# Side-chain swaps in a nanobody against a cyclic nucleotide-binding domain-containing protein

The target was a cyclic nucleotide-binding domain-containing protein from Nitrososphaerota.

Target sequence: MGEIGEVMHLARSGRLIVKLSSEARPGEILVDASGKRVGKIAELIGPVKAPYASVIPMTDRTAKLVGAKVFSAGMAKPARRQRR

Starting nanobody, numbered sequentially along the chain: QVQLQESGGGSVQAGGSLRLSCVASGSNLDIKSFDWYRQAPGKQRELVAGIDYDGETMYGDFVKGRFTISRDNAKNTVYLQMDSLKPEDTAVYYCAAVIRLAPLVFPQYWGHGTQVTVSS

In silico complex, binder last:
């Protein structure tokens, strides 16, 4: 329902670094408050009490995203279901 | 209940063209974006192209001018025109859409995929 985090900065790698305020998972698609595409979580980083996400951008306008609140659009449906 | 259905896949020789379509069906859809992804055997799914509700587009680096994404909002449909196809474009192509269901609630939906095969 609410915000999942906030874009803190653009890393040298081209990844967006998002400070998380809610539980998040690799593969989640993120949007801004208007529903415009931000990116996909590649990995979670940082300490358990202050987690961040490294996000692969899905927009060319990454500099404008610094400071933006982000929201989850959910997980991508797997191409193949794995049983474990 | 939102459903996405891709069409237009098939086999083509290198240098050829294909046009993919994906229609979203459901009641009162507020579709914020459409995306095309692809996945080749043994590879991770990768973004091919995306288009937002305001017309902003993005393409994967490997596309560079060969593919064009467009949408027809009246038909809840997204298209991918693929020109100058190469064998490395061989993959299953998936349509995805982000749809607003409520304020700040933006679930993503996926189609079943359509096979594109480019032979040399």
């Amino acid at each position: 329902m609410g915000e999942i985090g906030e874009v803190m900065h653009l890393a040298r790698s081209g990844r967006l670094i998002v400070k998380l305020s809610s539980e998040a998972r690799p593969g989640e698609i993120l949007v801004d408050a208007s529903g415009k595409r931000v990116g996909k979580i590649a990995e979670l980083i940082g300490p358990v009490k202050a987690p961040y996400a490294s996000v692969i951008p899905m927009t060319d306008r990454t500099a404008k995203l610094v400071g933006a609140k982000v929201f989850s659009a959910g997980m991508a449906k797997p191409a193949r279901r794995q049983r474990r | 209940q939102v459903q996405l259905q891709e069409s237009g896949g098939g086999s083509v020789q290198a240098g050829g063209s294909l046009r993919l379509s994906c229609v979203a069906s459901g009641s009162n859809l507020d579709i914020k974006s459409f995306d095309w992804y692809r996945q080749a055997p043994g590879k991770q799914r990768e973004l091919v192209a995306g288009i937002d509700y305001d017309g902003e587009t993005m393409y994967g680096d490997f596309v560079k001018g060969r593919f064009t994404i467009s949408r027809d909002n009246a038909k809840n449909t997204v298209y991918l025109q693929m020109d100058s196809l190469k064998p490395e474009d061989t993959a299953v192509y998936y349509c995805a859409a982000v749809i607003r269901l409520a304020p700040l609630v933006f679930p993503q939906y996926w189609g079943h995929g359509t096979q594109v095969t480019v032979s040399s």

All structures and binding effects described here were computed, and none was measured.

1. The predicted outcome of Q108→I, in CDR3, was an improvement in engagement of the target. The glutamine had formed a backbone-to-backbone hydrogen bond with target A73. Isoleucine kept that bond and also rested against target A73 and G74, while binder W110 gained a hydrogen bond to the backbone of target M75. A branched hydrocarbon probably suited these small strand residues better than a polar amide did. The variant became the running best.

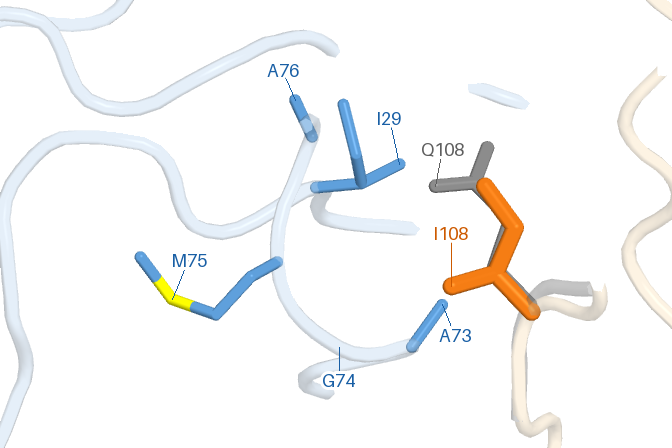
Q108→I near target A73, G74 and M75, with the old side chain gray, the new one orange and target residues blue. Each close-up shows one of several predicted models, with close polar atoms joined by dashes; the text goes by what most predictions agree on, which may be fewer bonds.

2. No effect on affinity was expected from E56→D, in CDR2. The glutamate had formed salt bridges with target K36 and R61 and lain against R61. The shorter aspartate gave up that packing but kept the bridges, suggesting that charge mattered more here than reach. The running best was unchanged.

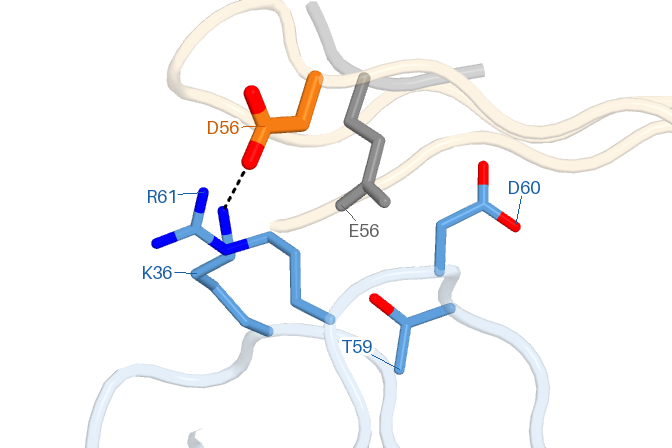
E56→D near target K36, T59 and R61.

3. With D52→R, in CDR2, the nanobody likely ranked far below the running best as a binder. The aspartate had paired with target K36, whereas the arginine variant could not be placed on the target with confidence. Repulsion was a plausible cause, since the swap put a long, positive side chain beside target K36 and R37. D52 was retained.

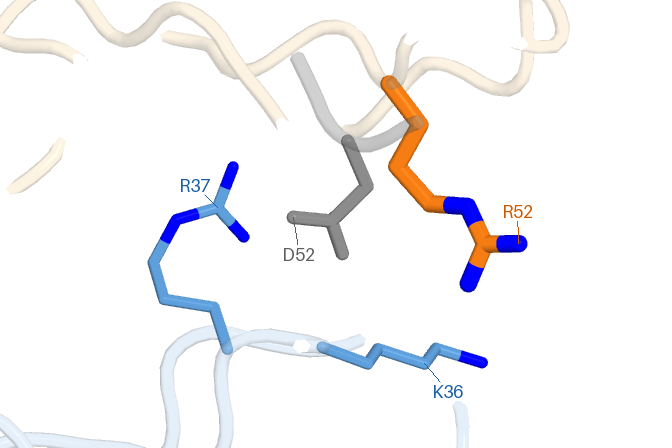
D52→R near target K36 and R37.

4. For P103→Y, in CDR3, the computed outcome was essentially no change in binding. Neither proline nor tyrosine made lasting contact with the target, so the aromatic ring apparently had nothing to engage. The hydrogen bond from binder W110 to the backbone of target M75 disappeared without evident cost. The swap was not carried forward.

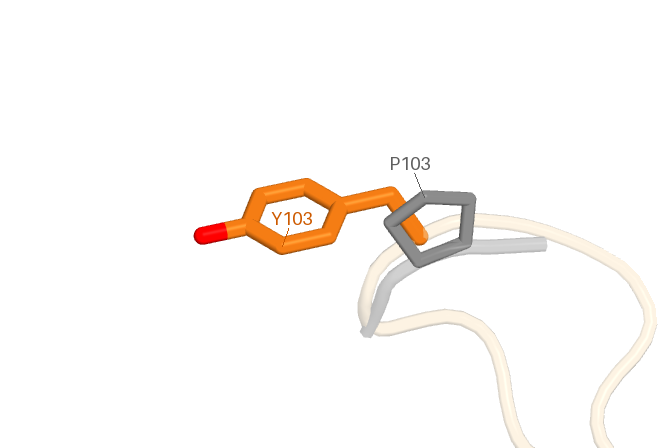
P103→Y, with no target residue near enough to be drawn.

5. The expected effect of Y53→R, in CDR2, on affinity was detrimental. The tyrosine had lain against target K36, but arginine found no stable partner, and binder D52 lost its salt bridge to the same lysine. An aromatic ring can cover the hydrocarbon stem of a lysine, whereas another positive group was probably unwelcome there. Y53 stayed.

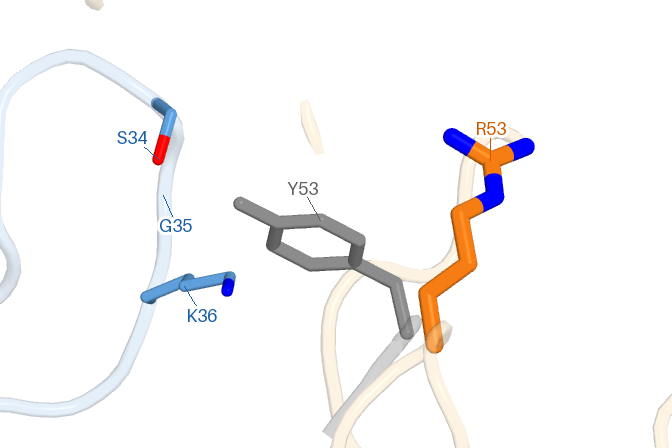
Y53→R near target S34, G35 and K36.

6. With Y53→F, the nanobody likely ranked alongside the running best as a binder. Phenylalanine rested on target K36 just as tyrosine had. Together with the arginine variant, this suggested that the ring was the useful part of the residue and that the hydroxyl was dispensable at this stage. The running best kept its tyrosine.

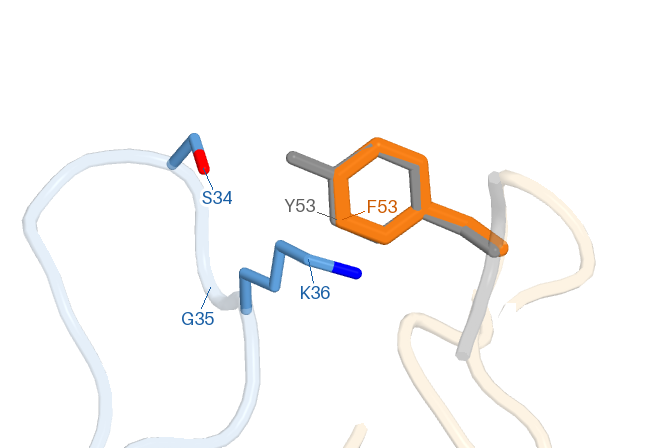
Y53→F near target S34, G35 and K36.

7. The modelled outcome of I108→E was a large loss in engagement of the target. The isoleucine's packing against target A73 and G74 vanished, along with its backbone bond to A73, and glutamate made a backbone bond to target A76 instead. Binder W110 also lost its contacts with target M75 and A76. Neutral glutamine and isoleucine had both held the A73 bond, so a charge beside this nonpolar stretch may have pushed the chain out of register. I108 was kept.

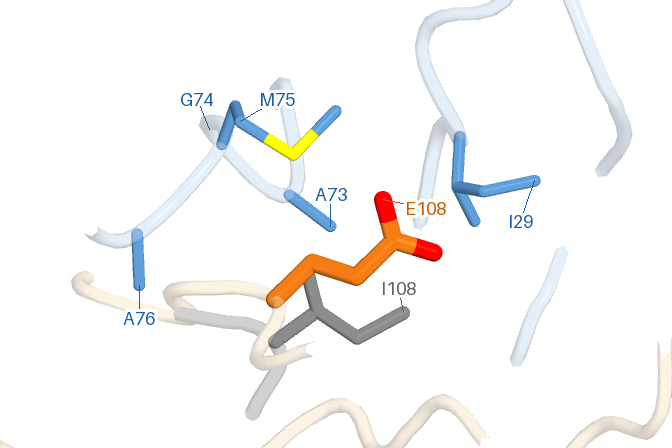
I108→E near target A73, G74, M75 and A76.

8. Affinity was predicted to suffer from F106→H, in CDR3. The phenylalanine had covered target V31, A33, S34 and G35, where a strand runs into a loop. Histidine lost A33 but kept the rest, and a new contact between binder S33 and target R37 did not compensate. The smaller, more polar ring was probably a poorer cover for this largely nonpolar patch. The swap was discarded.

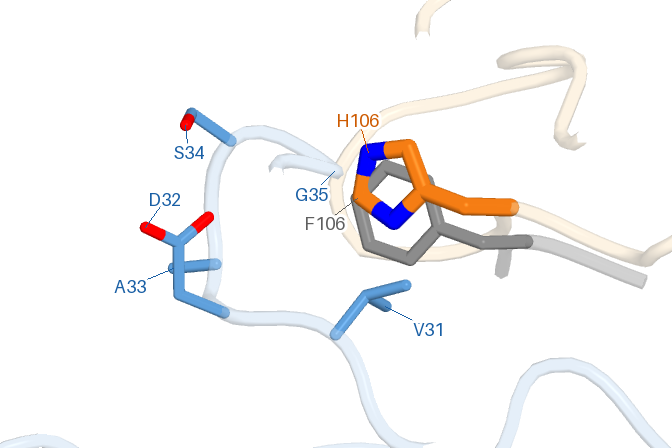
F106→H near target V31, A33, S34 and G35.

9. D52→Y likely placed the nanobody below the running best as a binder. Tyrosine lay against target K36 and hydrogen-bonded to target R37, and binder Y37 gained contact with target M58, but the salt bridge to K36 was gone. The added contacts seemed not to replace a negative charge beside these basic residues. The aspartate remained.

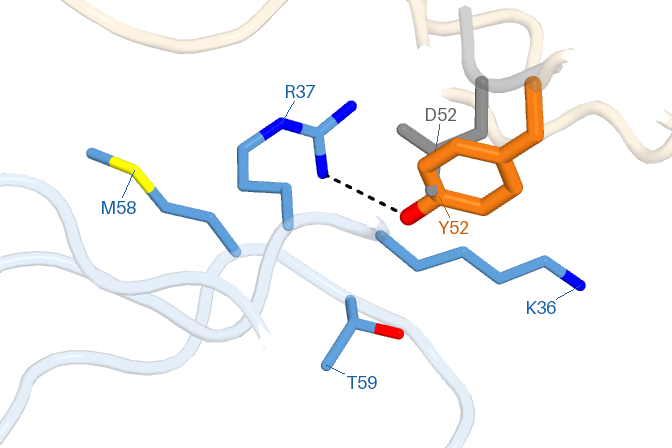
D52→Y near target K36, R37 and M58.

10. For P107→Q, in CDR3, the predicted outcome was better engagement of the target. Proline had only grazed target A73, and glutamine only grazed A73 and G74. The clearer change was next door, where binder F106 left target A33 and gained contact with target F71 and A73. Removing proline's backbone constraint may have let that ring settle against the strand. This variant, which also carried Q108→I, became the running best.

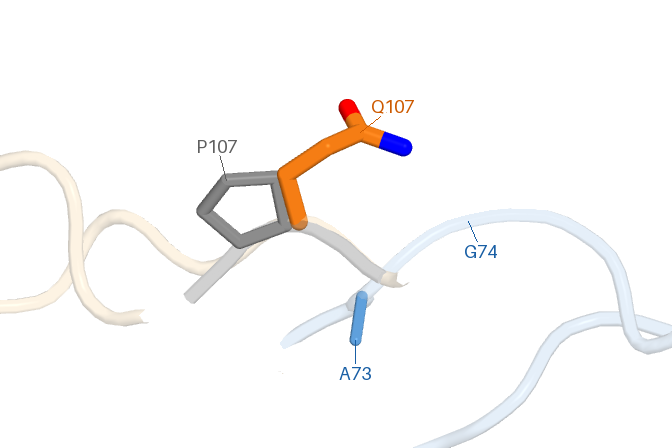
P107→Q near target A73 and G74.

11. The computed effect of S33→K, in CDR1, on affinity was strongly detrimental. The serine had hydrogen-bonded to target R37. Lysine pressed against that arginine instead, bringing like charges close together. Repulsion, added to the burden of fitting a much longer side chain, was the probable explanation. S33 was retained.

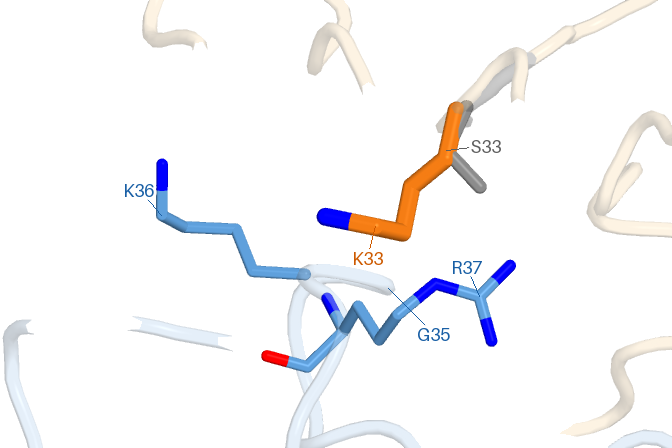
S33→K near target G35, K36 and R37.

12. With S33→T, the nanobody was expected to bind about as well as the running best. Threonine lacked the serine's hydrogen bond to target R37 and merely brushed target G35 and R37. That bond therefore seemed to contribute little, which pointed to charge or bulk as the trouble with lysine. The running best stood.

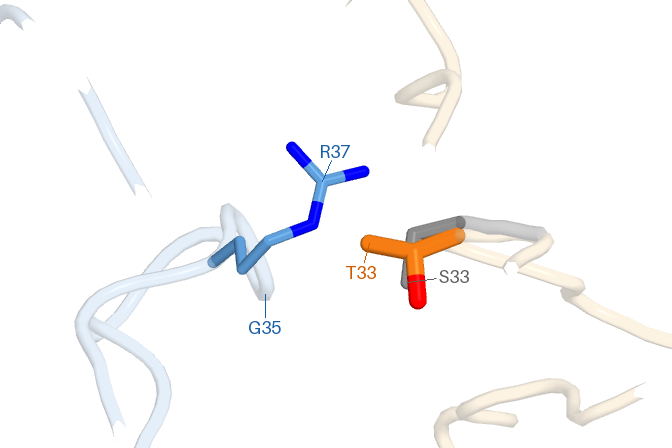
S33→T near target G35 and R37.

13. The modelled outcome of M58→Y, in the binder's CDR2, was an improvement in binding. The methionine had touched the target's own M58 and T59. Tyrosine kept those contacts, extended to target D60 and hydrogen-bonded to the backbone of target P57, while binder Y53 regained a hydrogen bond to target S34 seen in the starting design. A broad ring with a polar tip plausibly suited a loop offering both packing surface and accessible backbone. The swap joined Q108→I and P107→Q in the new running best.

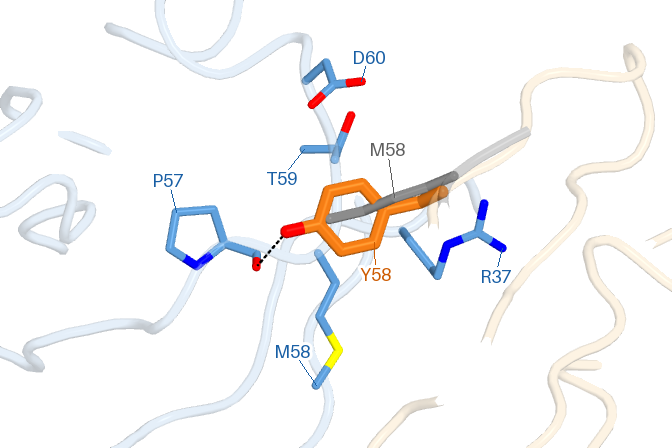
Binder M58→Y near target P57, M58, T59 and D60.

14. The expected effect of D35→W, in CDR1, on affinity was severely detrimental. The aspartate had formed a salt bridge with target R37, and with tryptophan no reliable binding arrangement emerged. The swap removed a complementary charge and added a bulky ring at once, and either could have been responsible. D35 stayed.

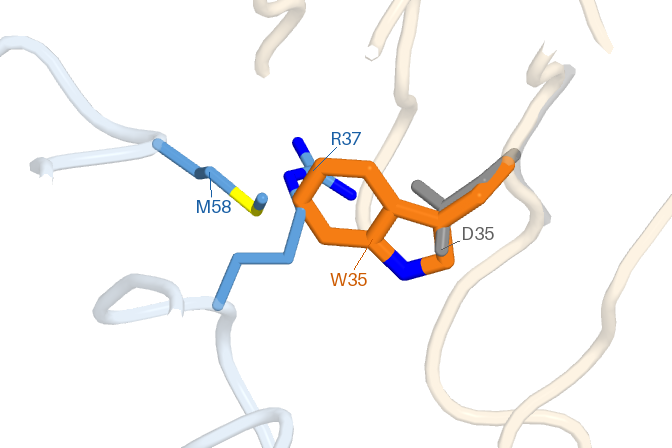
D35→W near target R37 and M58, with the variant superimposed on the earlier design's pose.

15. With F106→W, the nanobody likely ranked below the running best as a binder. Tryptophan preserved the contacts with target V31, G35, F71 and A73, but exchanged target S34 for A33. Elsewhere, binder R45 came close to the like-charged target K77, and binder D52 lost its bridge to target K36. The larger ring may have shifted the nanobody enough to disturb distant pairings. The swap was dropped.

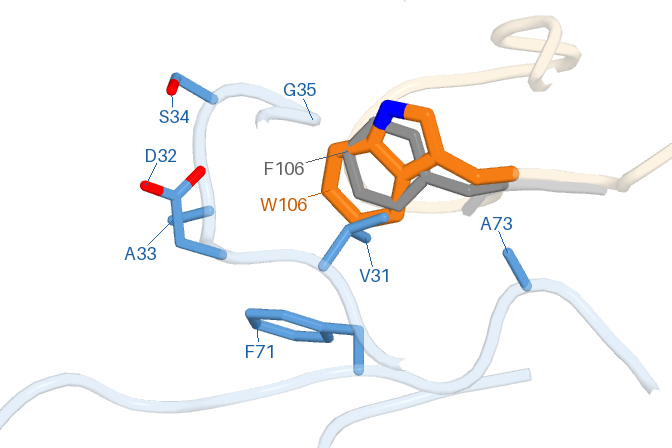
F106→W near target V31, A33, S34, G35, F71 and A73.

16. F106→H, now made in a design carrying Q107 and Y58, was predicted to cause a large loss in engagement. Histidine held on to target V31 and G35 but gave up target S34, F71 and A73. The penalty exceeded that of the same swap earlier, perhaps because phenylalanine now had the contacts with F71 and A73 to lose. With tryptophan also disfavored, the site appeared to select for both ring size and nonpolar character. F106 was kept.

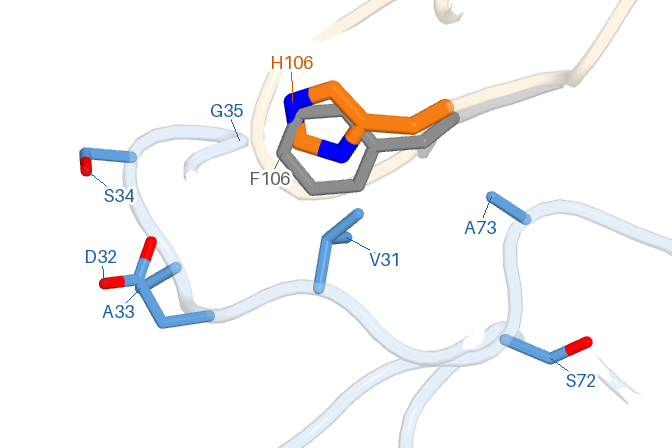
F106→H near target V31, S34, G35 and A73.

17. The computed effect of D52→T on affinity was unfavorable. In this running best, the aspartate formed salt bridges with both target K36 and R37. Threonine kept only the packing against K36, and binder Y53 lost its hydrogen bond and packing with target S34. Positive, aromatic and small polar replacements had all fared worse, supporting a need for negative charge here. D52 again remained.

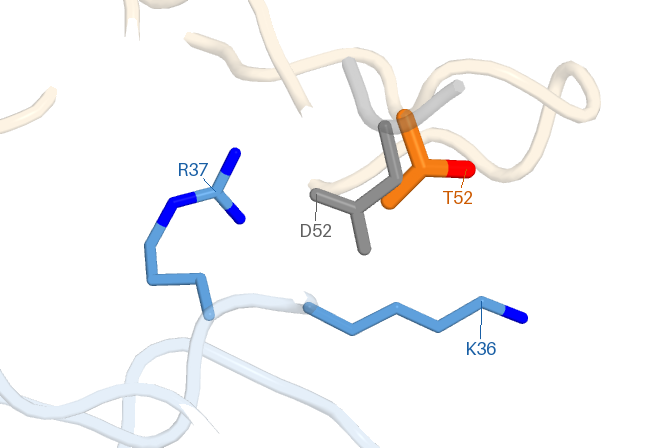
D52→T near target K36 and R37.

18. With T57→R, in CDR2, the nanobody likely ranked level with the running best as a binder. Threonine had made only glancing contact with target R37, and arginine had no persistent partner. Binder E56 gained packing against target K36, while binder D52 lost its bridge to that lysine. The added charge was probably tolerated because it stayed clear of the target. The swap was not adopted.

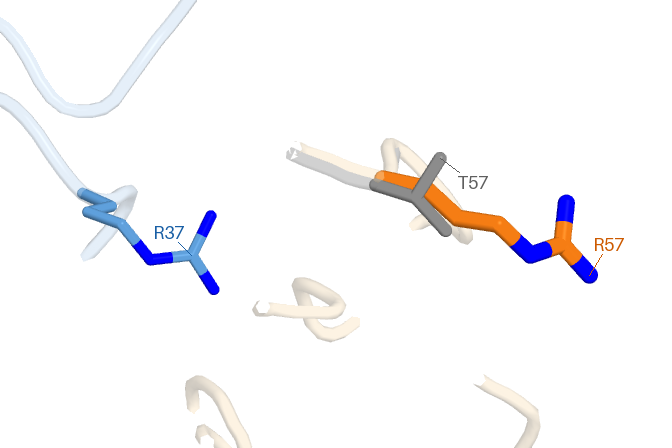
T57→R near target R37.

19. The predicted outcome of D54→V, in CDR2, was little or no change in engagement. The aspartate's salt bridge with target K36 disappeared, and valine made no lasting contact. However, the nanobody was modelled in a different pose, so the result did not establish that the bridge was dispensable in the original one. The running best was unchanged.

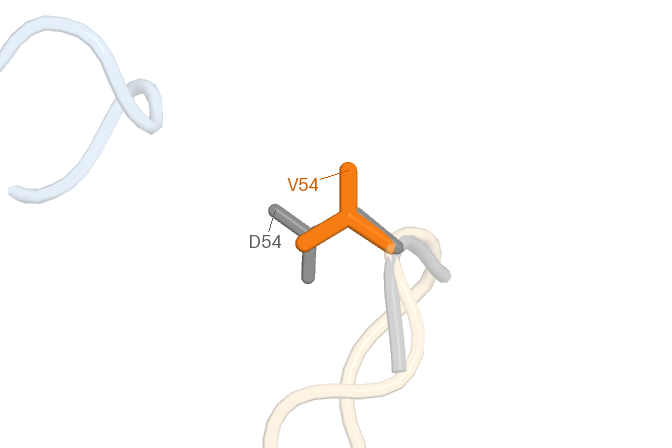
D54→V, with the old binder superimposed on the new pose and no target residue near enough to be drawn.

The best design overall was variant 13, carrying M58→Y/P107→Q/Q108→I. It was predicted to bind far better than the starting nanobody, and its interface was modelled with confidence.

Final sequence: QVQLQESGGGSVQAGGSLRLSCVASGSNLDIKSFDWYRQAPGKQRELVAGIDYDGETYYGDFVKGRFTISRDNAKNTVYLQMDSLKPEDTAVYYCAAVIRLAPLVFQIYWGHGTQVTVSS

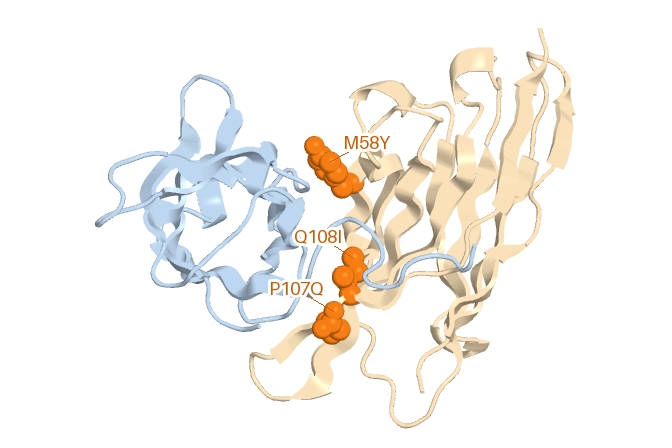
The final complex, with the target pale blue, the binder pale orange and the side chains that differ from the start as orange spheres.

The predictions favored a binder that met the target's basic loop residues with acidic side chains. Binder D35 paired with target R37, and binder D52 with target K36 and R37. Binder position 56 reached target K36 and R61 with either glutamate or aspartate, while the need for binder D54 remained unsettled. Around these charges, the models favored an aromatic ring at binder 53 against target K36, a small neutral residue at binder 33, and tyrosine at binder 58 along target P57 to D60.

On the target's more nonpolar surface, the predictions favored phenylalanine at binder 106, spanning target V31, S34, G35, F71 and A73. They also preferred glutamine to proline at binder 107, and isoleucine at binder 108, where it added packing to the backbone bond with target A73. Binder L47, V98, L104 and W110 supplied further nonpolar contact but were never varied.

The swaps to avoid, by these predictions, were positive side chains at binder 33, 52 or 53, replacement of the acid at 35 or 52, a negative charge at 108, and a larger or more polar ring at 106. The swaps at binder 57 and 103, which had little or no contact with the target, offered no expected gain.